Editing an antibody against the STAS domain-containing protein from Kitasatospora

Target, the STAS domain-containing protein: MSTAHVTYGQRHGWTTVHLNGDLDTRAVSAVRERLLHLIWDGCRHLVVDLERLESCDPSGFAVLAAARRHMAARDGDLRLVLPPHRSAVRQGLTALGITKVFQVYESTAAAVVSHPHPSPTSRIAYQRGAAESTTPGAIPTQRR
Starting antibody Fv, with each chain numbered sequentially from its first residue: VH: EVQLQQSGPELVKPGASVKMSCKASGYTFTGYSMHWVKQKPGQGLEWIGYIIIRDGDTKYNEKFKGKATLTSDKSSSTAYMELSSLTSEDSAVYYCARGMPFEYWGQGTLVTVSA VL: DIVMTQSPATLSVTPGDRVSLSCRASQSVSTSVHWYRQKSHESPRLLIKYANELESGIPSRFSGSGSGSDFTLSINSVEPEDVGVYYCQNSYGEQITFGSGTKLEIK

Predicted complex (target, then binder):
């Protein structure tokens, strides 16, 4: 499999980042820099989608955790979409404690419509209740 | 189309201050940071700092702390840089540039510090 | 601070030549290196981002390579409009530094 690479999207006022391939020592610096540059540009509503992630070692997990800390320092919201339910990479991430650290979802669609979860973990996206707009107070526009 | 229009040239005396502007159009101003870059005549590029437009946070190259002050006005989509306590070493063209990497640059503001 | 060292300082070429411009970082910067061209009396223009990604609108004769500390900008057939100064730029770890530039000129 190829070294992890990043693709970008926008959905319901969230920036979506899709990590594909292997997130290990070969890729972590590049992925880290791209995530930090989004935050650096003022991104405050970020979904990191791991659906197509093939592998992730502890250095990959550390990159994701660091991005969460940078978002939290700026009062931002980082949400994570887990790899497929039965995948080895999901089991490995769970063993590293990903559900203890992140608000986790089964799909990007669920991640962009949900209210905040009770900290620290949830693997089930919440259905939105009546009444509130989840229009992020942050960023509509992304890079070209 | 994205455009960054900078204010015109400045001729100033040593010890004075100057404030220049960078007006953005063609994109959502709050969606990107704004960076400033110095270029002395015939010389290379030197990064000054940035401002995150959304929340006003700034970061400066250590060399420019106390020299440059970055601000913005969201209502006019304009970023500003003020240079204080001017000396001849401050004579340069100053560019604004959007986001990282720098895909869009202003045309530059020439500052000439002369007694 | 991360120092970016460019070589050569000046490169004189004939149109159609294949050229390579070198940029070396004083420490590993992963792929957080970007390349710009500045023509006389103009603002810099982004050519390559993240070591090897061609910026939209830049001719395919331009390419970039490298990772870690050694980076190269290549032009596979130089054209007269390619005259200018080429800068590499590091953005690793929220530190932004430029190389001193390589001047490309036509003989």

All structures here are modelled, and every effect on binding is a computed prediction, not a laboratory measurement.

The first variant carries the edit H:S33R, in CDR-H1. In the starting design, which is the first reference, H:Ser33 hydrogen-bonds to the target's Asp41 through both its backbone and its side chain. With arginine there, the modelled interaction gets weaker, and the reference stays as it is. H:Arg33 keeps the backbone bond, forms a salt bridge with Asp41 and packs against Trp40. However, the pose shifts, and H:Met100 and L:Tyr50 lose packing on Trp40 and His37. The likely reason is size: a long side chain replaces a small one that already suits Asp41.

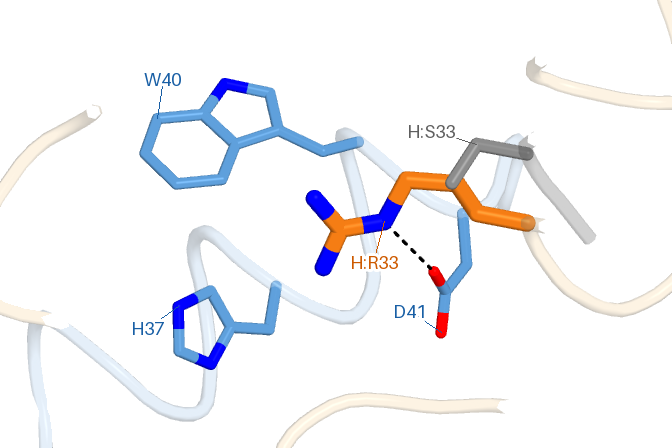
Close-up of H:S33R near target residues His37, Trp40 and Asp41, with the old side chain in gray, the new one in orange and the target's residues in blue. The close-ups each come from a single predicted structure, whose polar contacts are dashed; the description keeps to bonds found in a majority of the models.

H:R54L is an edit in CDR-H2. H:Arg54 hydrogen-bonds to the backbone of the target's Gly42 and packs against Arg44 and Ile139. The leucine variant ranks far lower than the reference and is set aside. H:Leu54 holds no lasting contact with the target, and the same two packing contacts from H:Met100 and L:Tyr50 disappear as the pose shifts. Leucine's side chain is nonpolar, so it cannot replace the hydrogen bond to Gly42, which probably accounts for at least part of the loss.

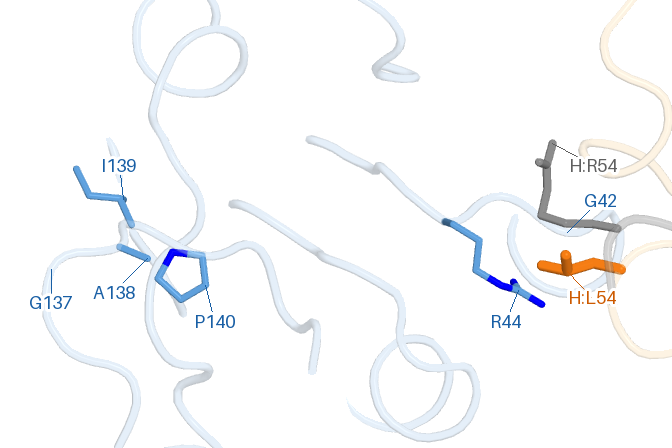
Close-up of H:R54L with target residues Gly42, Arg44, Gly137, Ala138, Ile139 and Pro140.

Next along CDR-H2 is H:D55F. H:Asp55 forms a salt bridge with the target's Arg44. With phenylalanine in its place, the predicted effect is strongly negative, and the reference is unchanged. The model does not settle on a trustworthy placement for this variant, so its new contacts cannot be read. A plausible reason is charge: phenylalanine has none to pair with Arg44.

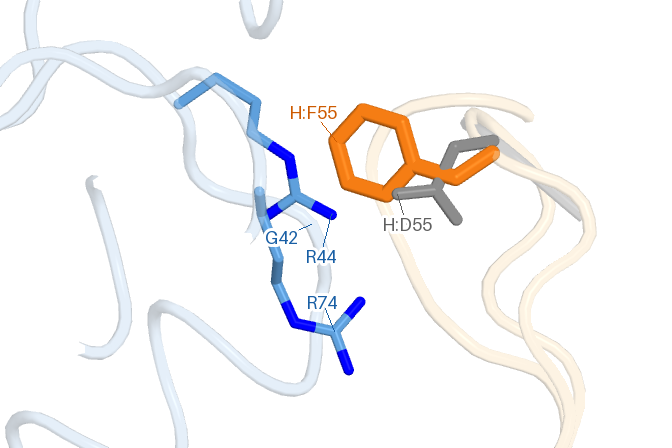
Close-up of H:D55F, laid onto the earlier design's pose, with target residues Gly42, Arg44 and Arg74.

In the light chain, L:S91N changes CDR-L3. L:Ser91 sits near the target's Glu33, His37 and Trp40 but makes little of any of them. The asparagine variant is a better predicted binder and becomes the new reference. L:Asn91 packs against His37 and hydrogen-bonds to it through its backbone. As the pose shifts, the heavy chain gains too: H:Ser33 packs on Asp41, H:His35 hydrogen-bonds to Asp41, and H:Tyr50 hydrogen-bonds to the backbone of Trp40. Asparagine's larger side chain probably fills space beside His37 that serine leaves open.

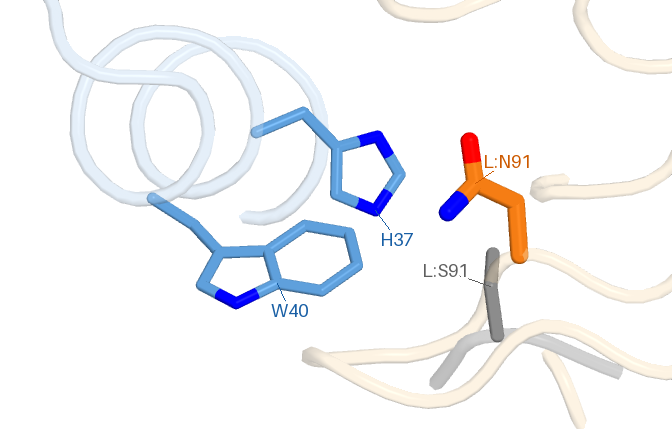
Close-up of L:S91N with target residues His37 and Trp40.

H:R54M returns to CDR-H2, where H:Arg54 in the new reference still hydrogen-bonds to the backbone of Gly42. Methionine makes a far poorer predicted binder, and the edit is not kept. H:Met54 makes only slight contact with Arg44, and H:Tyr50 loses its bond to the backbone of Trp40. Methionine is long but nonpolar, like leucine, so the shared fault may be the missing hydrogen bond to Gly42.

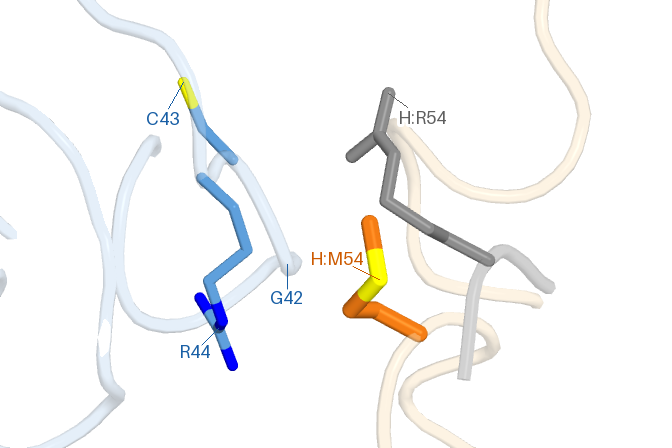
Close-up of H:R54M with target residues Gly42, Cys43 and Arg44.

L:E53Y is an edit in CDR-L2, where L:Glu53 forms a salt bridge with the target's Arg34. The tyrosine variant ranks far below the reference, which remains in place. L:Tyr53 has no lasting target contact, and the whole antibody settles in a different pose. Tyrosine is normally uncharged, so it offers Arg34 no salt bridge, and this may be what loosens the original arrangement.

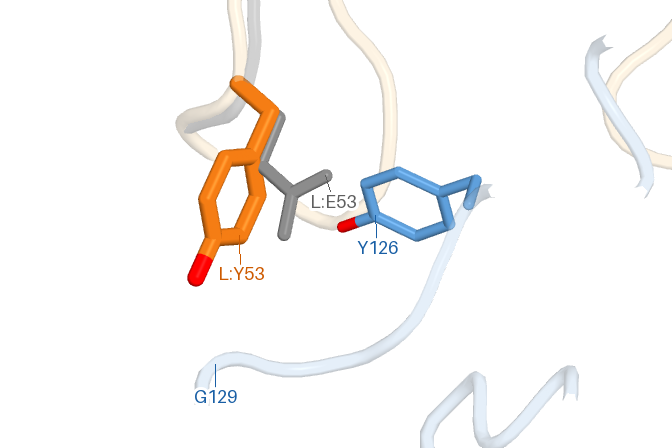
Close-up of L:E53Y in the new pose, with the old binder laid onto it and target residues Tyr126 and Gly129.

L:K49D lies in the light-chain framework, just before CDR-L2. L:Lys49 has no lasting contact with the target. Even so, the modelled interaction gets much weaker with aspartate, and the edit is dropped. No reliable pose emerges for this variant. The edit reverses the charge at this position, but the contacts do not explain why that should cost so much.

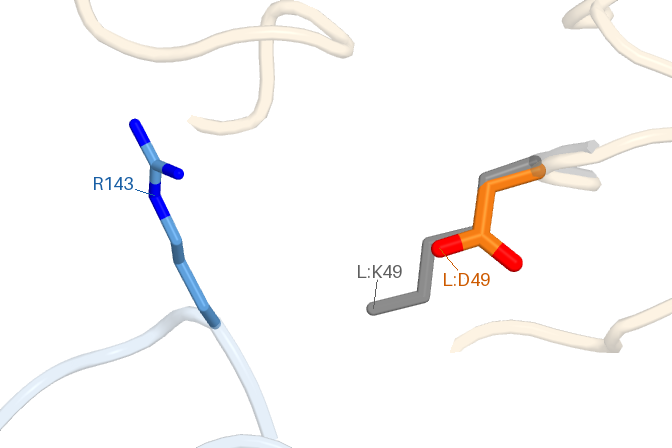
Close-up of L:K49D, laid onto the earlier design's pose, with target residue Arg143.

L:S30G is in CDR-L1, where L:Ser30 hydrogen-bonds to the target's Ser29. For the glycine variant the predicted effect is strongly negative, so the reference stands. L:Gly30 touches nothing steadily, and the antibody adopts a different pose. Glycine has no side chain with which to replace serine's hydrogen bond, a likely contributor to the loss.

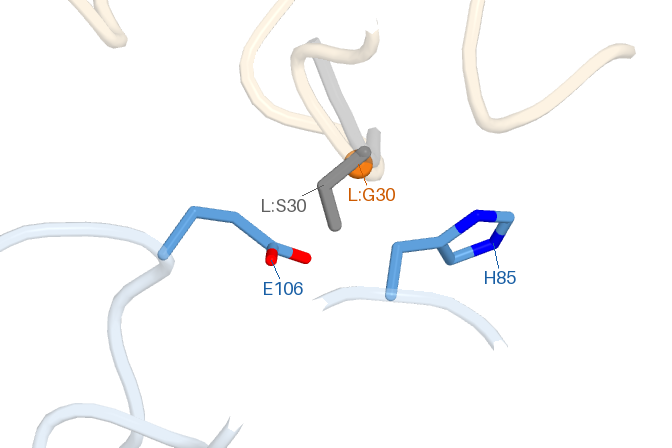
Close-up of L:S30G in the new pose, with the old binder laid onto it and target residues His85 and Glu106.

L:G93Q alters CDR-L3 at a residue that works through its backbone, which hydrogen-bonds to the target's Glu33 and His37. The glutamine variant ranks level with the reference, and the edit is not carried forward. Both backbone bonds survive, and L:Gln93 adds packing on Trp40. That extra contact brings no predicted gain, perhaps because the main work here is already done by the backbone.

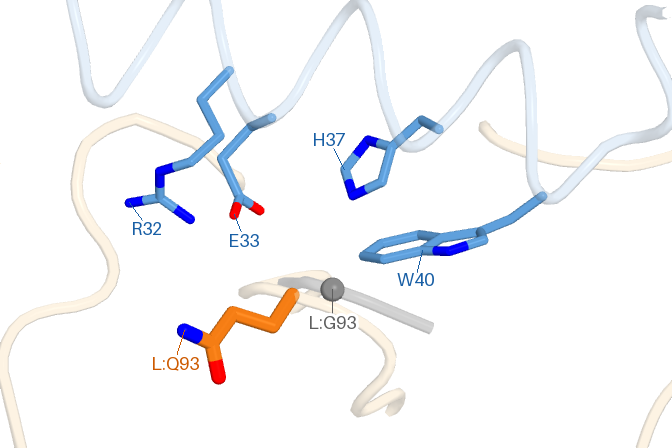
Close-up of L:G93Q with target residues Arg32, Glu33, His37 and Trp40.

H:R98N falls in CDR-H3. H:Arg98 makes no lasting contact with the target. The asparagine variant is a poorer predicted binder, and the reference holds. Yet H:Asn98 forms a hydrogen bond with Gln142, and H:Tyr32 gains packing on Ile139. These contacts do not explain the result; they show only that added contacts need not mean a better prediction.

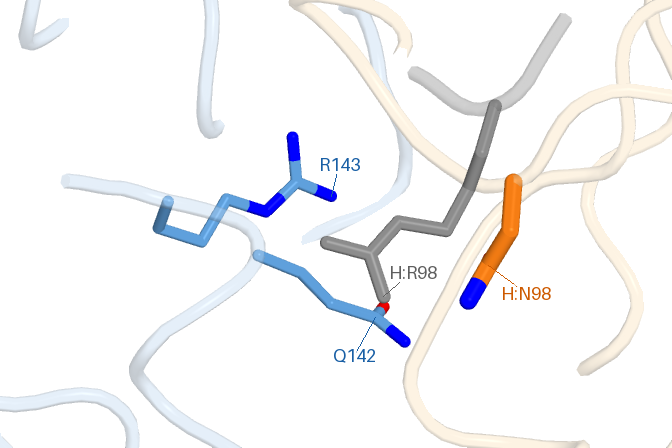
Close-up of H:R98N with target residues Gln142 and Arg143.

L:S32A is a small edit in CDR-L1: it removes the hydroxyl group of L:Ser32, which hydrogen-bonds to the target's Glu33. The variant ranks lower than the reference and is not kept. L:Ala32 makes no steady contact, and L:Gly93 loses its backbone bonds to Glu33 and His37, while H:Ser33 gains a backbone-to-backbone bond with Asp41. Alanine cannot make the side-chain hydrogen bond to Glu33, which is probably part of the cost.

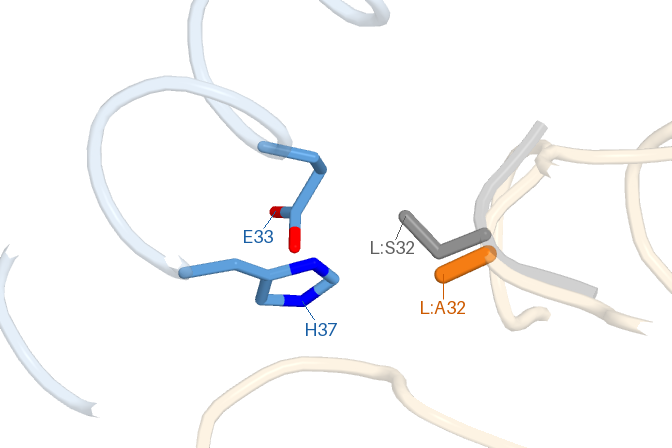
Close-up of L:S32A with target residues Glu33 and His37.

L:E94L is back in CDR-L3. L:Glu94 packs against the target's Trp40 and forms a salt bridge with Arg74. With leucine the modelled interaction gets stronger, and this variant becomes the reference. L:Leu94 keeps the packing on Trp40 but gives up the salt bridge. Elsewhere, H:Asp57 now pairs with Arg74, H:Ile52 moves from Gly42 to Trp40, and H:Ser33 gains a backbone-to-backbone bond with Asp41, while H:His35 and H:Tyr50 lose hydrogen bonds. Nonpolar leucine probably suits the broad, aromatic Trp40 better than a charged side chain does.

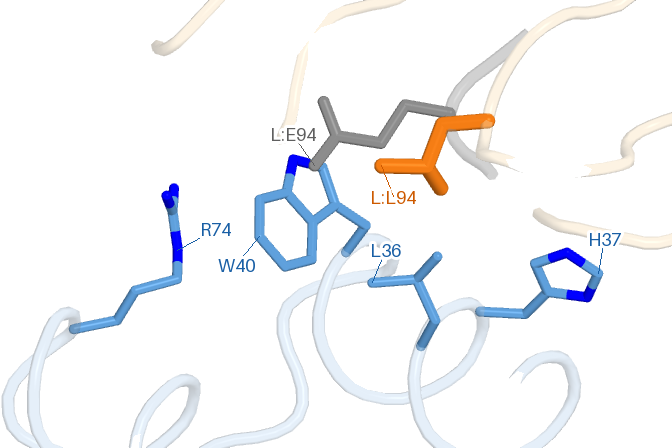
Close-up of L:E94L with target residues Leu36, His37, Trp40 and Arg74.

H:Y32N is an edit in CDR-H1. In the current reference, H:Tyr32 lies close to the target's Asp41 but makes little contact with it. The asparagine variant ranks higher and is carried forward as the new reference. H:Asn32 both hydrogen-bonds to Asp41 and packs against it, though H:Met100 loses a backbone bond to the same residue. A compact, polar side chain seems to suit the charged Asp41 better than a bulky aromatic one.

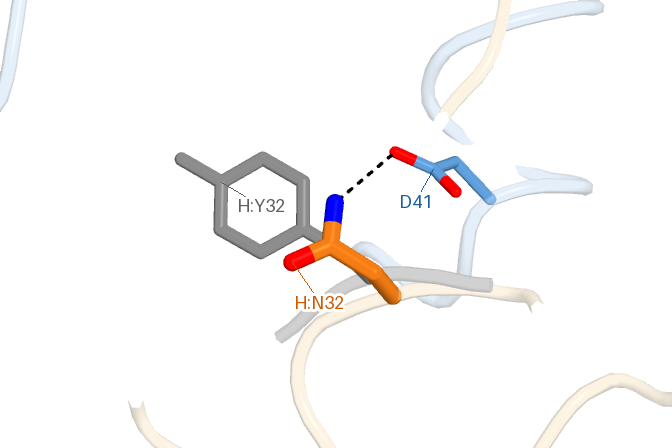
Close-up of H:Y32N with target residue Asp41.

L:L94F revisits CDR-L3, where L:Leu94 packs against the target's Leu36 and Trp40. Phenylalanine gives a poorer predicted binder, and leucine stays. L:Phe94 keeps Trp40 but loses Leu36. H:Ile52 also loses its packing on Trp40, and L:Tyr92 its hydrogen bond to Arg32, although H:Met100 gains packing on Asp41. Both side chains are nonpolar, so the larger size of phenylalanine is the likelier problem.

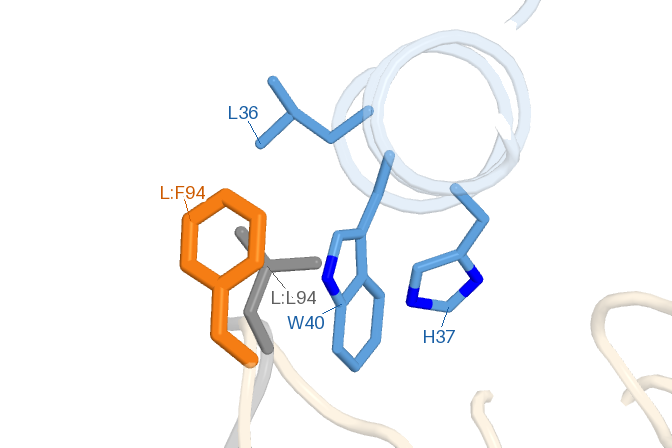
Close-up of L:L94F with target residues Leu36, His37 and Trp40.

L:Q95R is a further edit in CDR-L3, at a residue with no lasting target contact. The predicted effect is close to nil, and the reference is retained. L:Arg95 makes no steady contact either; the pose shifts, and L:Ser32 regains a hydrogen bond to Glu33. A side chain that does not meet the target before or after the edit gives little reason to expect a change.

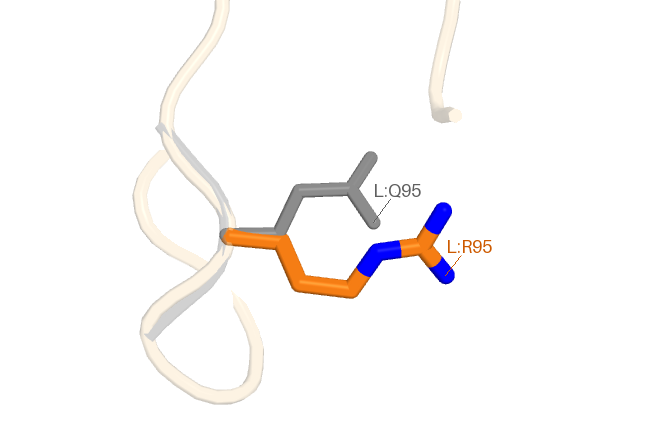
Close-up of L:Q95R in the new pose, with the old binder laid onto it and no target residue near enough to be drawn.

The overall best is therefore the design carrying L:S91N, L:E94L and H:Y32N, which ranks far above the starting antibody in the predictions.

Best design: VH: EVQLQQSGPELVKPGASVKMSCKASGYTFTGNSMHWVKQKPGQGLEWIGYIIIRDGDTKYNEKFKGKATLTSDKSSSTAYMELSSLTSEDSAVYYCARGMPFEYWGQGTLVTVSA VL: DIVMTQSPATLSVTPGDRVSLSCRASQSVSTSVHWYRQKSHESPRLLIKYANELESGIPSRFSGSGSGSDFTLSINSVEPEDVGVYYCQNNYGLQITFGSGTKLEIK

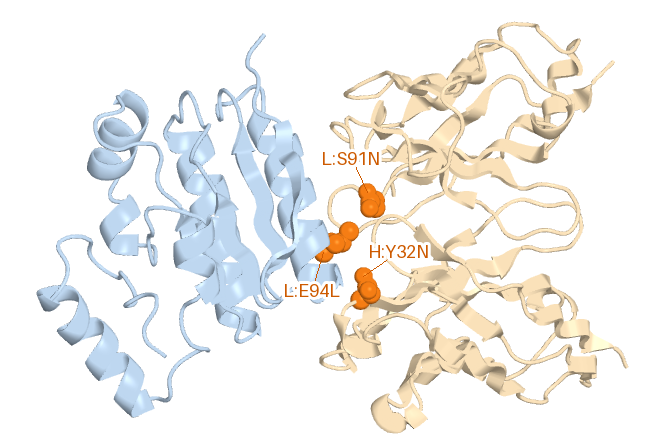
The whole modelled complex, with the target in pale blue, the binder in pale orange and the side chains that differ from the start as orange spheres.

The predictions favor a binder that matches this target's charges while packing on Trp40 and His37. Around Asp41, they favor small, polar side chains: serine at H:33, where arginine does worse despite its salt bridge, and asparagine at H:32. At H:54 they favor arginine, which bonds to the backbone of Gly42; leucine and methionine both fail badly there. Acidic residues suit H:55, facing Arg44, and L:53, facing Arg34, though only one aromatic replacement has been tried at each.

On the light chain, serine is favored at L:30 and L:32, where small hydroxyl side chains bond to the target. Asparagine at L:91 suits His37, and leucine at L:94 suits Trp40 better than either charged glutamate or larger phenylalanine. L:93 works through its backbone and tolerates glutamine without gain.

What to avoid is nonpolar replacement of a side chain that bonds to the target, loss of a charge that has a partner, and bulk where a small residue already fits. Caution also applies away from the contacts: L:K49D and H:R98N both rank lower for reasons the modelled interface does not show.